User: The target is bacterial 6,7-dimethyl-8-ribityllumazine synthase, an enzyme of riboflavin biosynthesis. Its site consists mostly of helices and loops.

Target sequence: MTKVIEGDFSANTAKFTLVVGRFNSAIVDNLCAGAIDTLRRQGVPEANITVVRVPGAYEMPLAAQRVAAKGGTDAIIALGAVIRGGTPHFDFVAGECSSGLARVSLDHDIPIAFGVLTTDTIEQAVERSGTKAGNKGADVAMTALEMVSLLRNIG

Starting 69-residue minibinder: SEKEEKVYQMLKEAIEDVYRKYDPDMSEEEVEEQARKIAKNLLEEYKANPEDQYVILKGKKYYIKDLLQ

Predicted structure:
């Protein structure tokens, strides 16, 4: 019989660090509120949630690396918003953020949930940051909870 | 300035339209408050670095850099 290993959302004694960009702060603060609300609704104590503010998405990998290396955090949730302009700057920032966070996650064996909006339009970013269409911050908070549980189950 | 106020109002209107479309039960007071917060933030960011960001109103694309010139 196939053995299936899954996570759940019960890792509420775990500690989470949210790495939160300041750029596009009105949008990103909505993501952050959604993430914190979600963790709290799943039973994570407020004392187990730490917020680290960074200038923007490009700075997230270094901050996440320091958080991971310090210890005491079970999962990292990256929250930011990068909205496309017509120049290659958007692709560079989004790519370096995504690639850098993936490297930190693998190098430090820590789940990093990617809640950085990378959208073509302002409207798309607003849509995904606290409308009935969803809150990406809430979604990645659930991902972080599941990943902590999953990794514990793998052993 | 007059150009900045126009950009702010265009951003605010576009954002209000998103909330009305996706949260039709949201009060007009809350729609306006959220749109104001986001539009003010985006105007400040785009004044400093407008690149090729744009806003869509009634199906037409308006580049922020063009509106601020």
């Amino acid at each position: 019989m196939t053995k299936v290993i899954e996570g759940d959302f019960s890792a509420n004694t775990a500690k989470f660090t949210l790495v939160v960009g300041r750029f596009n702060s009105a949008i990103v603060d909505n993501l952050c509120a959604g993430a914190i609300d979600t963790l709290r609704r799943q039973g994570v104590p407020e004392a187990n949630i730490t917020v680290v503010r960074v200038p923007g998405a490009y700075e997230m990998p270094l901050a996440a690396q320091r958080v991971a290396a310090k210890g005491g955090t079970d999962a990292i949730i990256a929250l930011g918003a990068v909205i496309r302009g017509g120049t290659p700057h958007f692709d560079f920032v989004a790519g370096e953020c995504s690639s850098g966070l993936a490297r930190v996650s693998l190098d430090h064996d820590i789940p990093i949930a990617f809640g950085v909006l990378t959208t073509d339009t302002i409207e798309q970013a607003v849509e995904r940051s606290g409308t009935k269409a969803g809150n990406k911050g809430a979604d990645v908070a659930m991902t972080a909870l599941e990943m902590v549980s999953l990794l514990r189950n793998i052993g | 300035s007059e150009k900045e106020e126009k950009v702010y109002q265009m951003l605010k209107e576009a954002i209000e339209d998103v909330y009305r479309k996706y949260d039709p039960d949201m009060s007009e007071e809350e729609v306006e408050e959220q749109a104001r917060k986001i539009a003010k933030n985006l105007l400040e960011e785009y004044k400093a670095n407008p690149e090729d960001q744009y806003v869509i109103l009634k199906g037409k694309k308006y580049y922020i850099k063009d509106l601020l010139q």

How do they meet?

Expert: The binder's I15, V18, Y19, I38 and L42 cover a hydrophobic patch formed by the target's A26, I27, I122 and V126. Around it lie target loops carrying F23 and N24, R84 to G86, and G130 to A133. All structures and binding changes here are computed predictions, not measurements. Each step builds on the current lead, initially this design.

User: The first step is Y22→K + I38→S. Which way does binding move?

Expert: Y22 rests against target E127, T131 and A133, and I38 against target A26, I27 and V126. Predicted binding deteriorates sharply, and no reliable pose emerges. Serine probably leaves the hydrophobic patch poorly covered, though either mutation could be responsible.

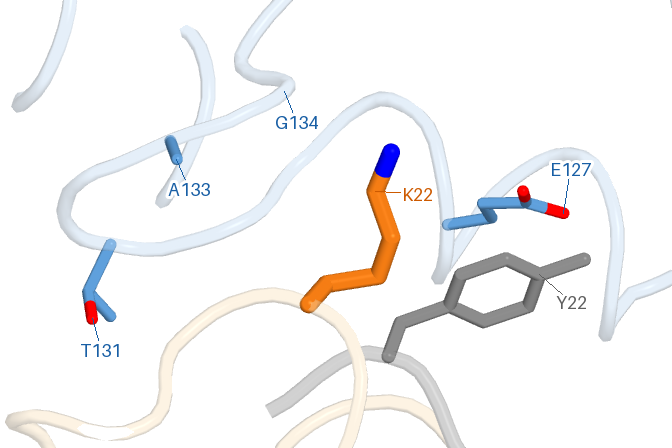
Y22→K near target E127, T131 and A133, with the old side chain gray, the new one orange and target residues blue. Each close-up shows one of several predicted models, with close polar atoms joined by dashes; the text follows the consensus of the predictions, so the two can differ.

User: How would you classify V18→A + L42→H + I64→M?

Expert: V18 touches target E123, V126 and E127, L42 meets target I122, and I64 has no lasting contact. The set is predicted to enhance affinity and becomes the current lead. A18 keeps target E123 and V126, H42 keeps I122, and M64 stays off the interface. Y19 and D23 gain hydrogen bonds to target N30 and the T131 backbone respectively, while Y19 and Y22 lose some packing. A smaller residue 18 may let the helix settle differently, but its effect is not isolated.

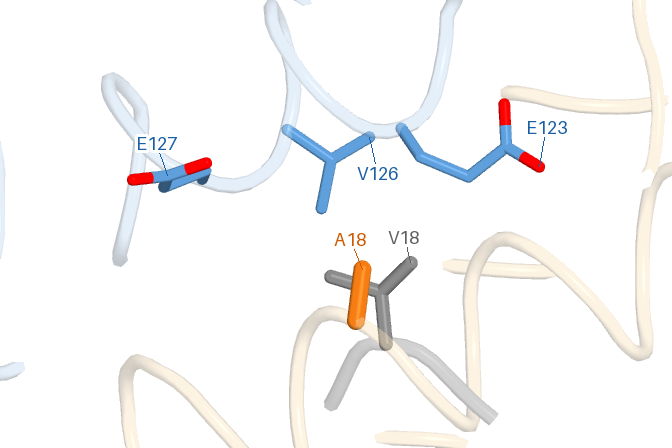
V18→A beside target E123, V126 and E127.

User: How would affinity compare with I15→T + A18→S + L57→M?

Expert: I15 lies against target I122 and V126, A18 against E123 and V126, and L57 grazes target E123. Expected affinity is far lower, with no dependable placement. Hydroxyl groups at 15 and 18 may be costly to bury against hydrophobic side chains.

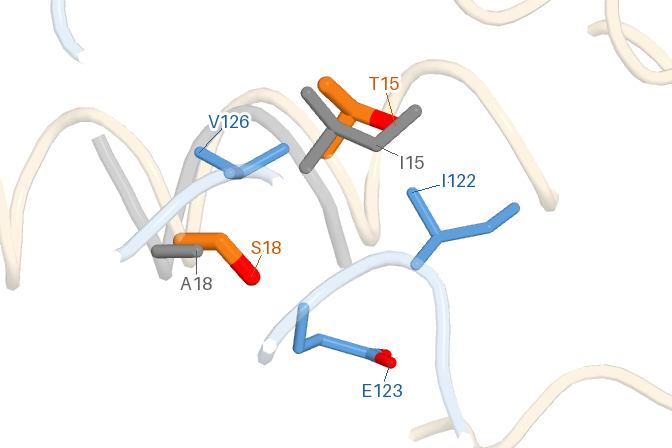
I15→T and A18→S by target I122, E123 and V126.

User: In which direction does Q34→S + Y46→K take binding?

Expert: Q34 hydrogen-bonds to target N30 and touches T131; Y46 covers target G85 and G86, bonding to the latter's backbone. Modelled binding goes down. K46 bonds to the target's G85 backbone, but S34 has no stable contact, probably because serine is too short to reach.

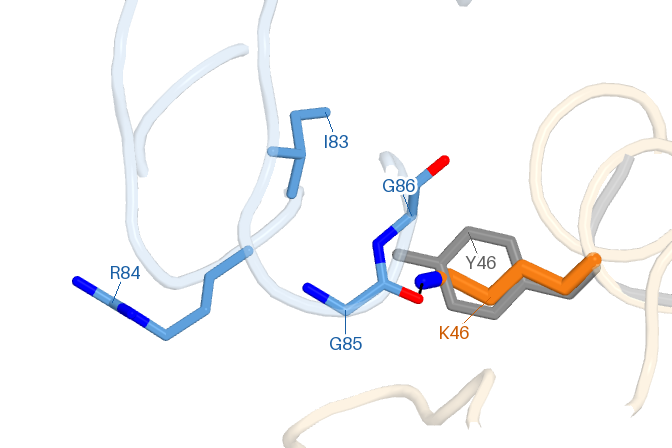
Y46→K alongside target I83 to G86.

User: Is M26→F + Y54→F enhancing, reducing or neutral?

Expert: M26 touches target K132, while Y54 sits on target G85 with a backbone-to-backbone hydrogen bond. The prediction is strongly affinity-reducing. Both phenylalanines keep those contacts and add packing, so the local picture does not explain it. Losses elsewhere, including binder E30's bond to target T131, may contribute.

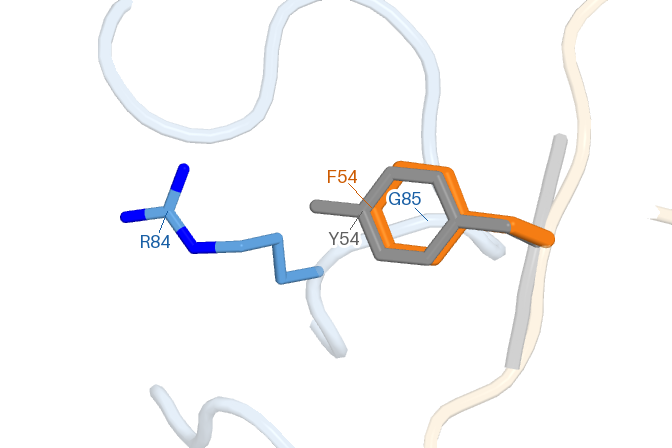
Y54→F next to target R84 and G85.

User: Imagine the current lead with Y19→W + Y22→G. How does it compare?

Expert: Y19 bonds to target N30 and touches V126; Y22 leans on target E127. Predicted affinity is lower. W19 spreads over target V126, G130 and T131 without the N30 bond, and G22 bonds to the target's K132 backbone. Binder D23 and D25 lose contacts, perhaps because glycine loosens the helix end preceding their loop.

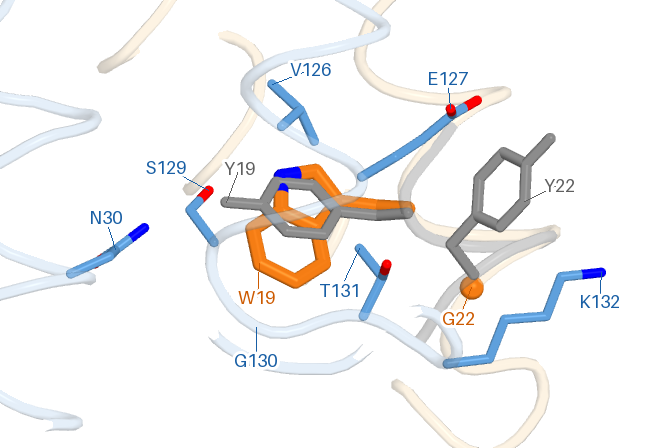
Y19→W and Y22→G among target N30, V126, E127 and K132.

User: Does binding rise or fall with D23→Y + Y46→M?

Expert: D23 hydrogen-bonds to the target backbone at T131, K132 and A133, and Y46 to that of G86. Computed binding falls. The binder shifts, putting Y23 on target G85 and M46 faintly against target G130 and T131. Losing aspartate's grip on the backbone plausibly releases an anchor.

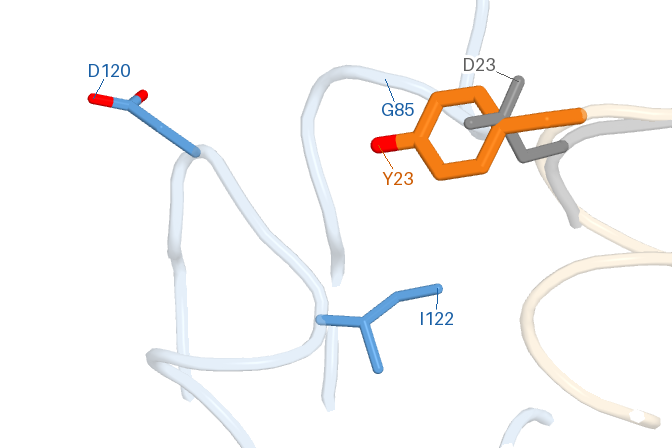
D23→Y near target G85, D120 and I122, with the old binder superimposed on the new pose.

User: What class does Y19→H + V55→A fall into?

Expert: Y19 engages target N30 and V126, whereas V55 has no persistent contact. The pair is affinity-enhancing in the prediction and becomes the current lead. H19 keeps target V126 but drops the N30 bond, A55 remains out of contact, and H42 gains a bond to target N24. That may help, but other contacts disappear, leaving the cause unclear.

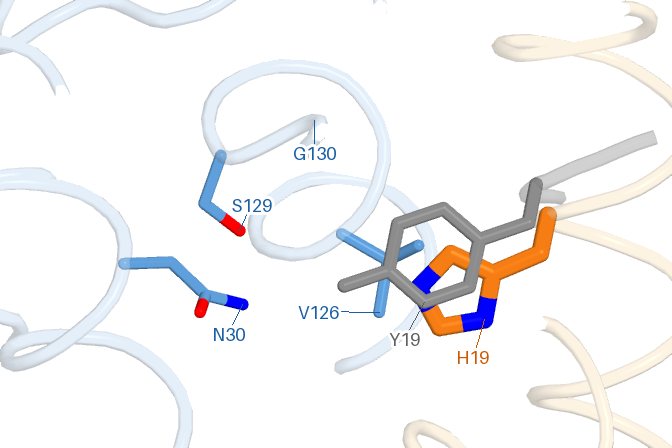
Y19→H beside target N30, V126 and G130.

User: How would a version with A18→L + Y22→F + Q34→L compare?

Expert: A18 meets target E123 and V126, Y22 meets E127, and Q34 reaches target N30 and T131. Expected affinity is much lower, and the pose is uncertain. Leucine may crowd position 18, and its side chain cannot supply glutamine's hydrogen bond at 34.

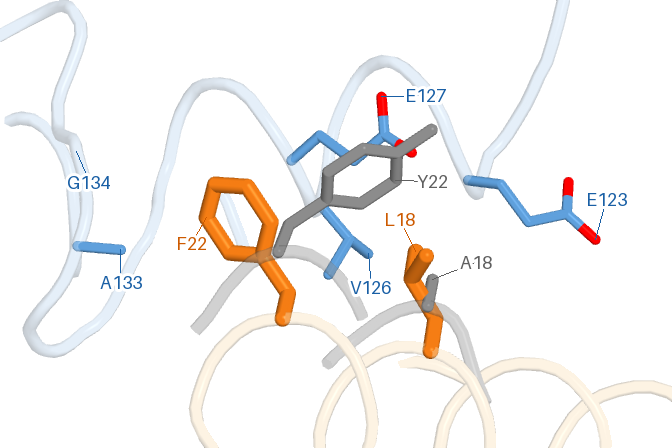
A18→L and Y22→F near target E123, V126, E127 and A133.

User: Which way does binding go with D25→S + L57→I?

Expert: D25 only brushes target K132, and L57 target E123. Predicted binding deteriorates. Both replacements keep those light contacts, and some packing is added elsewhere, so contacts offer little explanation. Removing a negative charge near the target's lysine may matter.

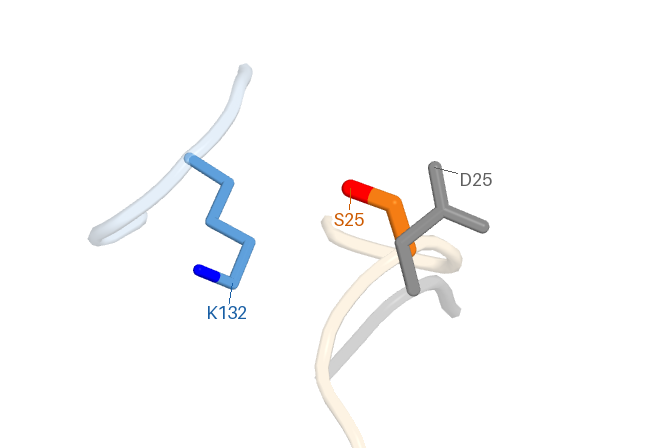
D25→S next to target K132.

User: How do you classify A14→M + Y22→R + N41→P?

Expert: A14 skims target E123, Y22 touches E127, and N41 rests on target N24 while bonding to the S25 backbone. The set is modelled as strongly affinity-reducing, without a credible pose. Proline could disrupt the binder's second helix, although the other mutations may share the blame.

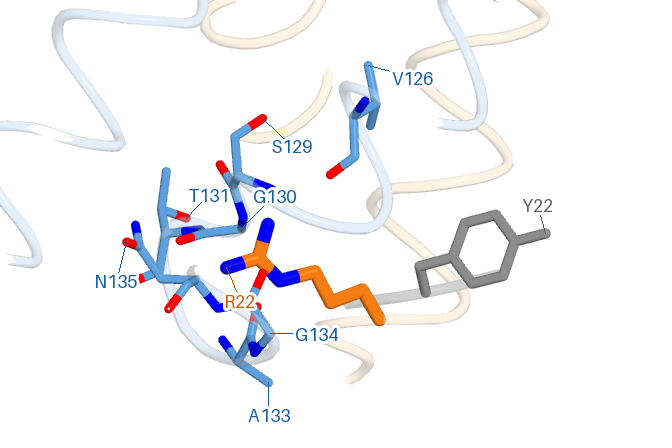
Y22→R near target V126, T131 and A133, with the variant overlaid on the earlier pose.

User: Suppose only K40→E + E45→K changes. How does affinity compare?

Expert: K40 has no regular target partner, and E45 lies on target F23. Predicted affinity is higher, making this the current lead. E40 stays off the interface, while K45 keeps target F23 and bonds to N24 as binder H42 loses that bond. Lysine may suit this spot by pairing a long nonpolar stem with a hydrogen-bonding tip, though E40 could also contribute.

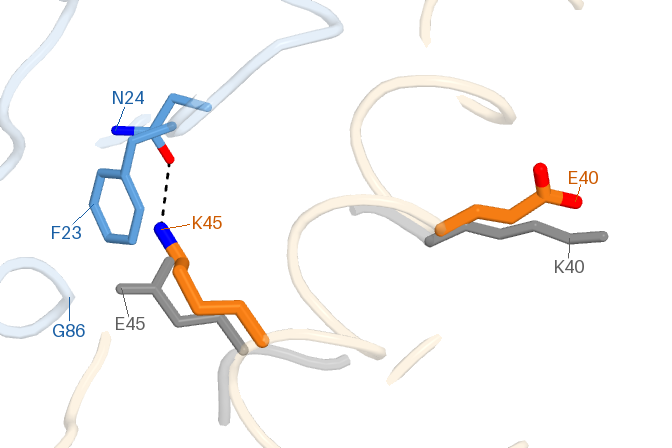
K40→E and E45→K with target F23, N24 and G86.

User: What direction does binding take with I15→Q + Q53→E?

Expert: I15 presses on target I122, and Q53 grazes target G85 and G86. Computed binding drops steeply, leaving no trustworthy pose. As with threonine, a polar residue 15 probably matches the hydrophobic patch poorly.

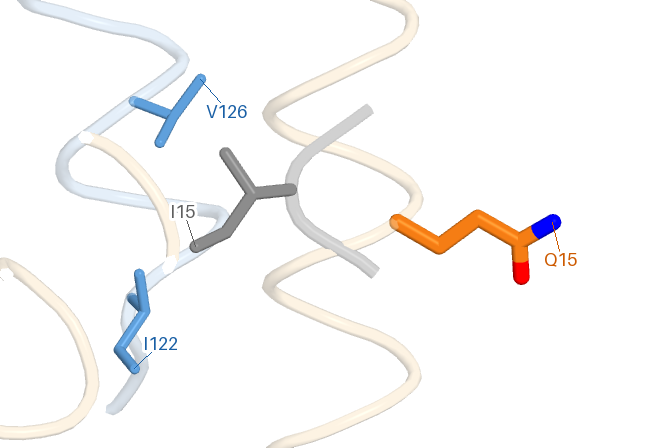
I15→Q by target I122 and V126, with the variant placed on the earlier pose.

User: Does H42→V + Y46→V + Y54→E enhance affinity, reduce it or neither?

Expert: H42 contacts target I122, Y46 just reaches it, and Y54 lies along target R84 and G85. Predicted affinity is greatly reduced, with no clear placement. Removing three rings may strip away packing, and valine is a poor helix former.

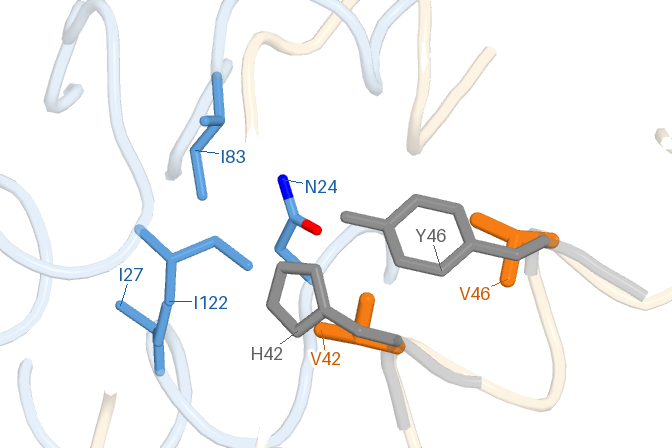
H42→V and Y46→V near target N24, I27, I83 and I122, overlaid on the earlier pose.

User: How would M26→T + H42→M compare with the current lead?

Expert: M26 lightly touches target T131 and K132, and H42 sits against target I122. Expected affinity is lower. Both replacements retain those contacts, which leaves the decline unexplained.

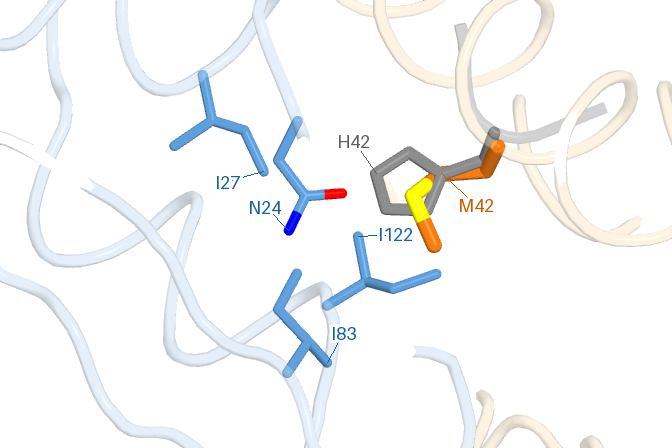
H42→M amid target N24, I27, I83 and I122.

User: Does I15→E + Y22→R + L57→Q move binding up or down?

Expert: I15 contacts target I122, Y22 contacts E127, and L57 skims target I122 and E123. Modelled binding moves far down, and no pose is convincing. Burying a charge at 15 is a likely cost, consistent with the other polar replacements there.

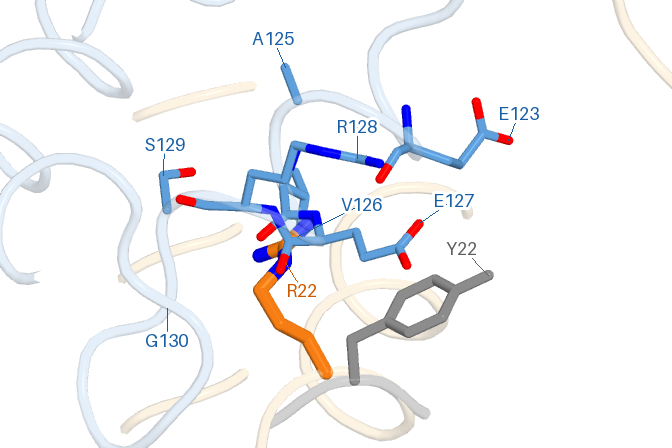
Y22→R near target E123, V126 and E127, with the variant set on the earlier pose.

User: Which category fits A18→E + M26→F?

Expert: A18 nestles against target E123 and V126, while M26 brushes target T131 and K132. The pair is predicted to be strongly affinity-reducing, with the pose unresolved. Glutamate may crowd the site and repel target E123, but M26→F also appears in an earlier large decline.

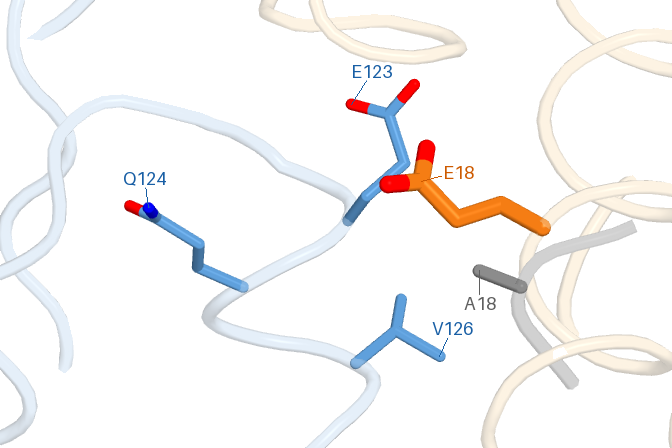
A18→E beside target E123, Q124 and V126, superimposed on the earlier pose.

User: With Q53→N + L57→F, how would affinity compare?

Expert: Q53 has slight contact with target G85 and G86, as L57 does with target I122 and E123. Computed affinity is far lower. N53 settles against both glycines, but F57 loses steady contact, and binder K58's backbone bond to target E123 disappears. The bulky ring may displace that stretch of the binder.

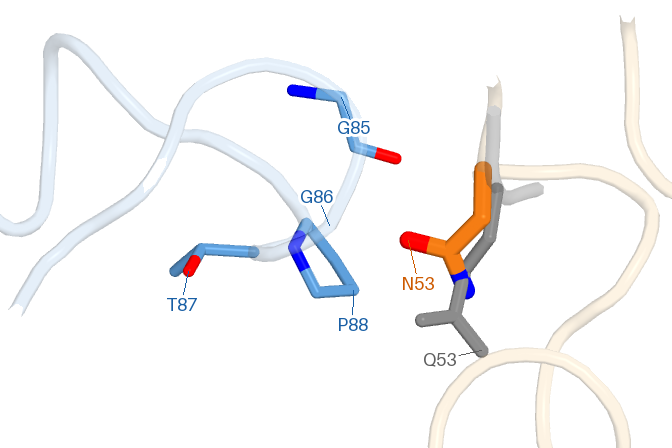
Q53→N alongside target G85 to P88.

User: Which design comes out best overall?

Expert: The one carrying V18→A + Y19→H + K40→E + L42→H + E45→K + V55→A + I64→M, whose predicted binding is far better than the starting design's.

Final sequence: SEKEEKVYQMLKEAIEDAHRKYDPDMSEEEVEEQARKIAENHLEKYKANPEDQYAILKGKKYYMKDLLQ

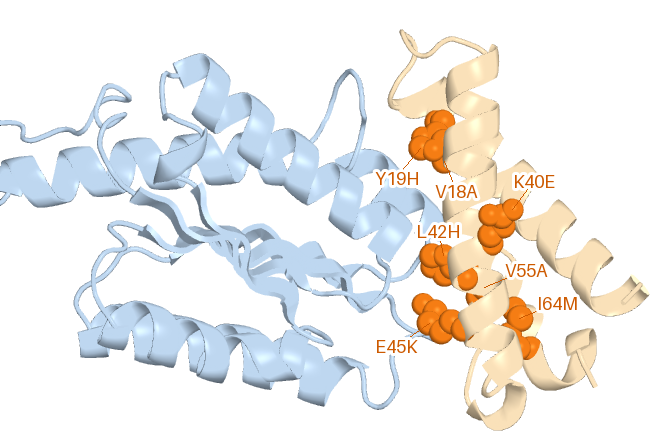
The whole final complex, with the target pale blue, the binder pale orange and side chains that differ from the start as orange spheres.

User: What does this target want from a binder?

Expert: The mutations come in groups, so individual preferences are inferences. At the center, the predictions favor nonpolar packing: binder I15 on target I122, I38 on target A26 and I27, and a small A18 against target E123 and V126. Binder H19 and H42 fit against target V126 and I122 respectively.

Around the rim, they favor hydrogen-bonding side chains. Binder D23 grips the target backbone from T131 to A133, Q34 reaches target N30, N41 holds the target backbone at S25 and A26, and K45 spans target F23 and N24. Acidic D25 and E30 on the binder meet target K132, with E30 forming a salt bridge. The binder's tyrosines are worth keeping, Y22 on target E127 and Y54 on target R84 and G85, as is K58's backbone bond to target E123.

The predictions disfavor sets that put polar residues at binder positions 15 or 38, bulky or polar ones at 18, proline at 41, or phenylalanine at 26 or 57, along with those that replace Y22, D23, Q34 or Y46.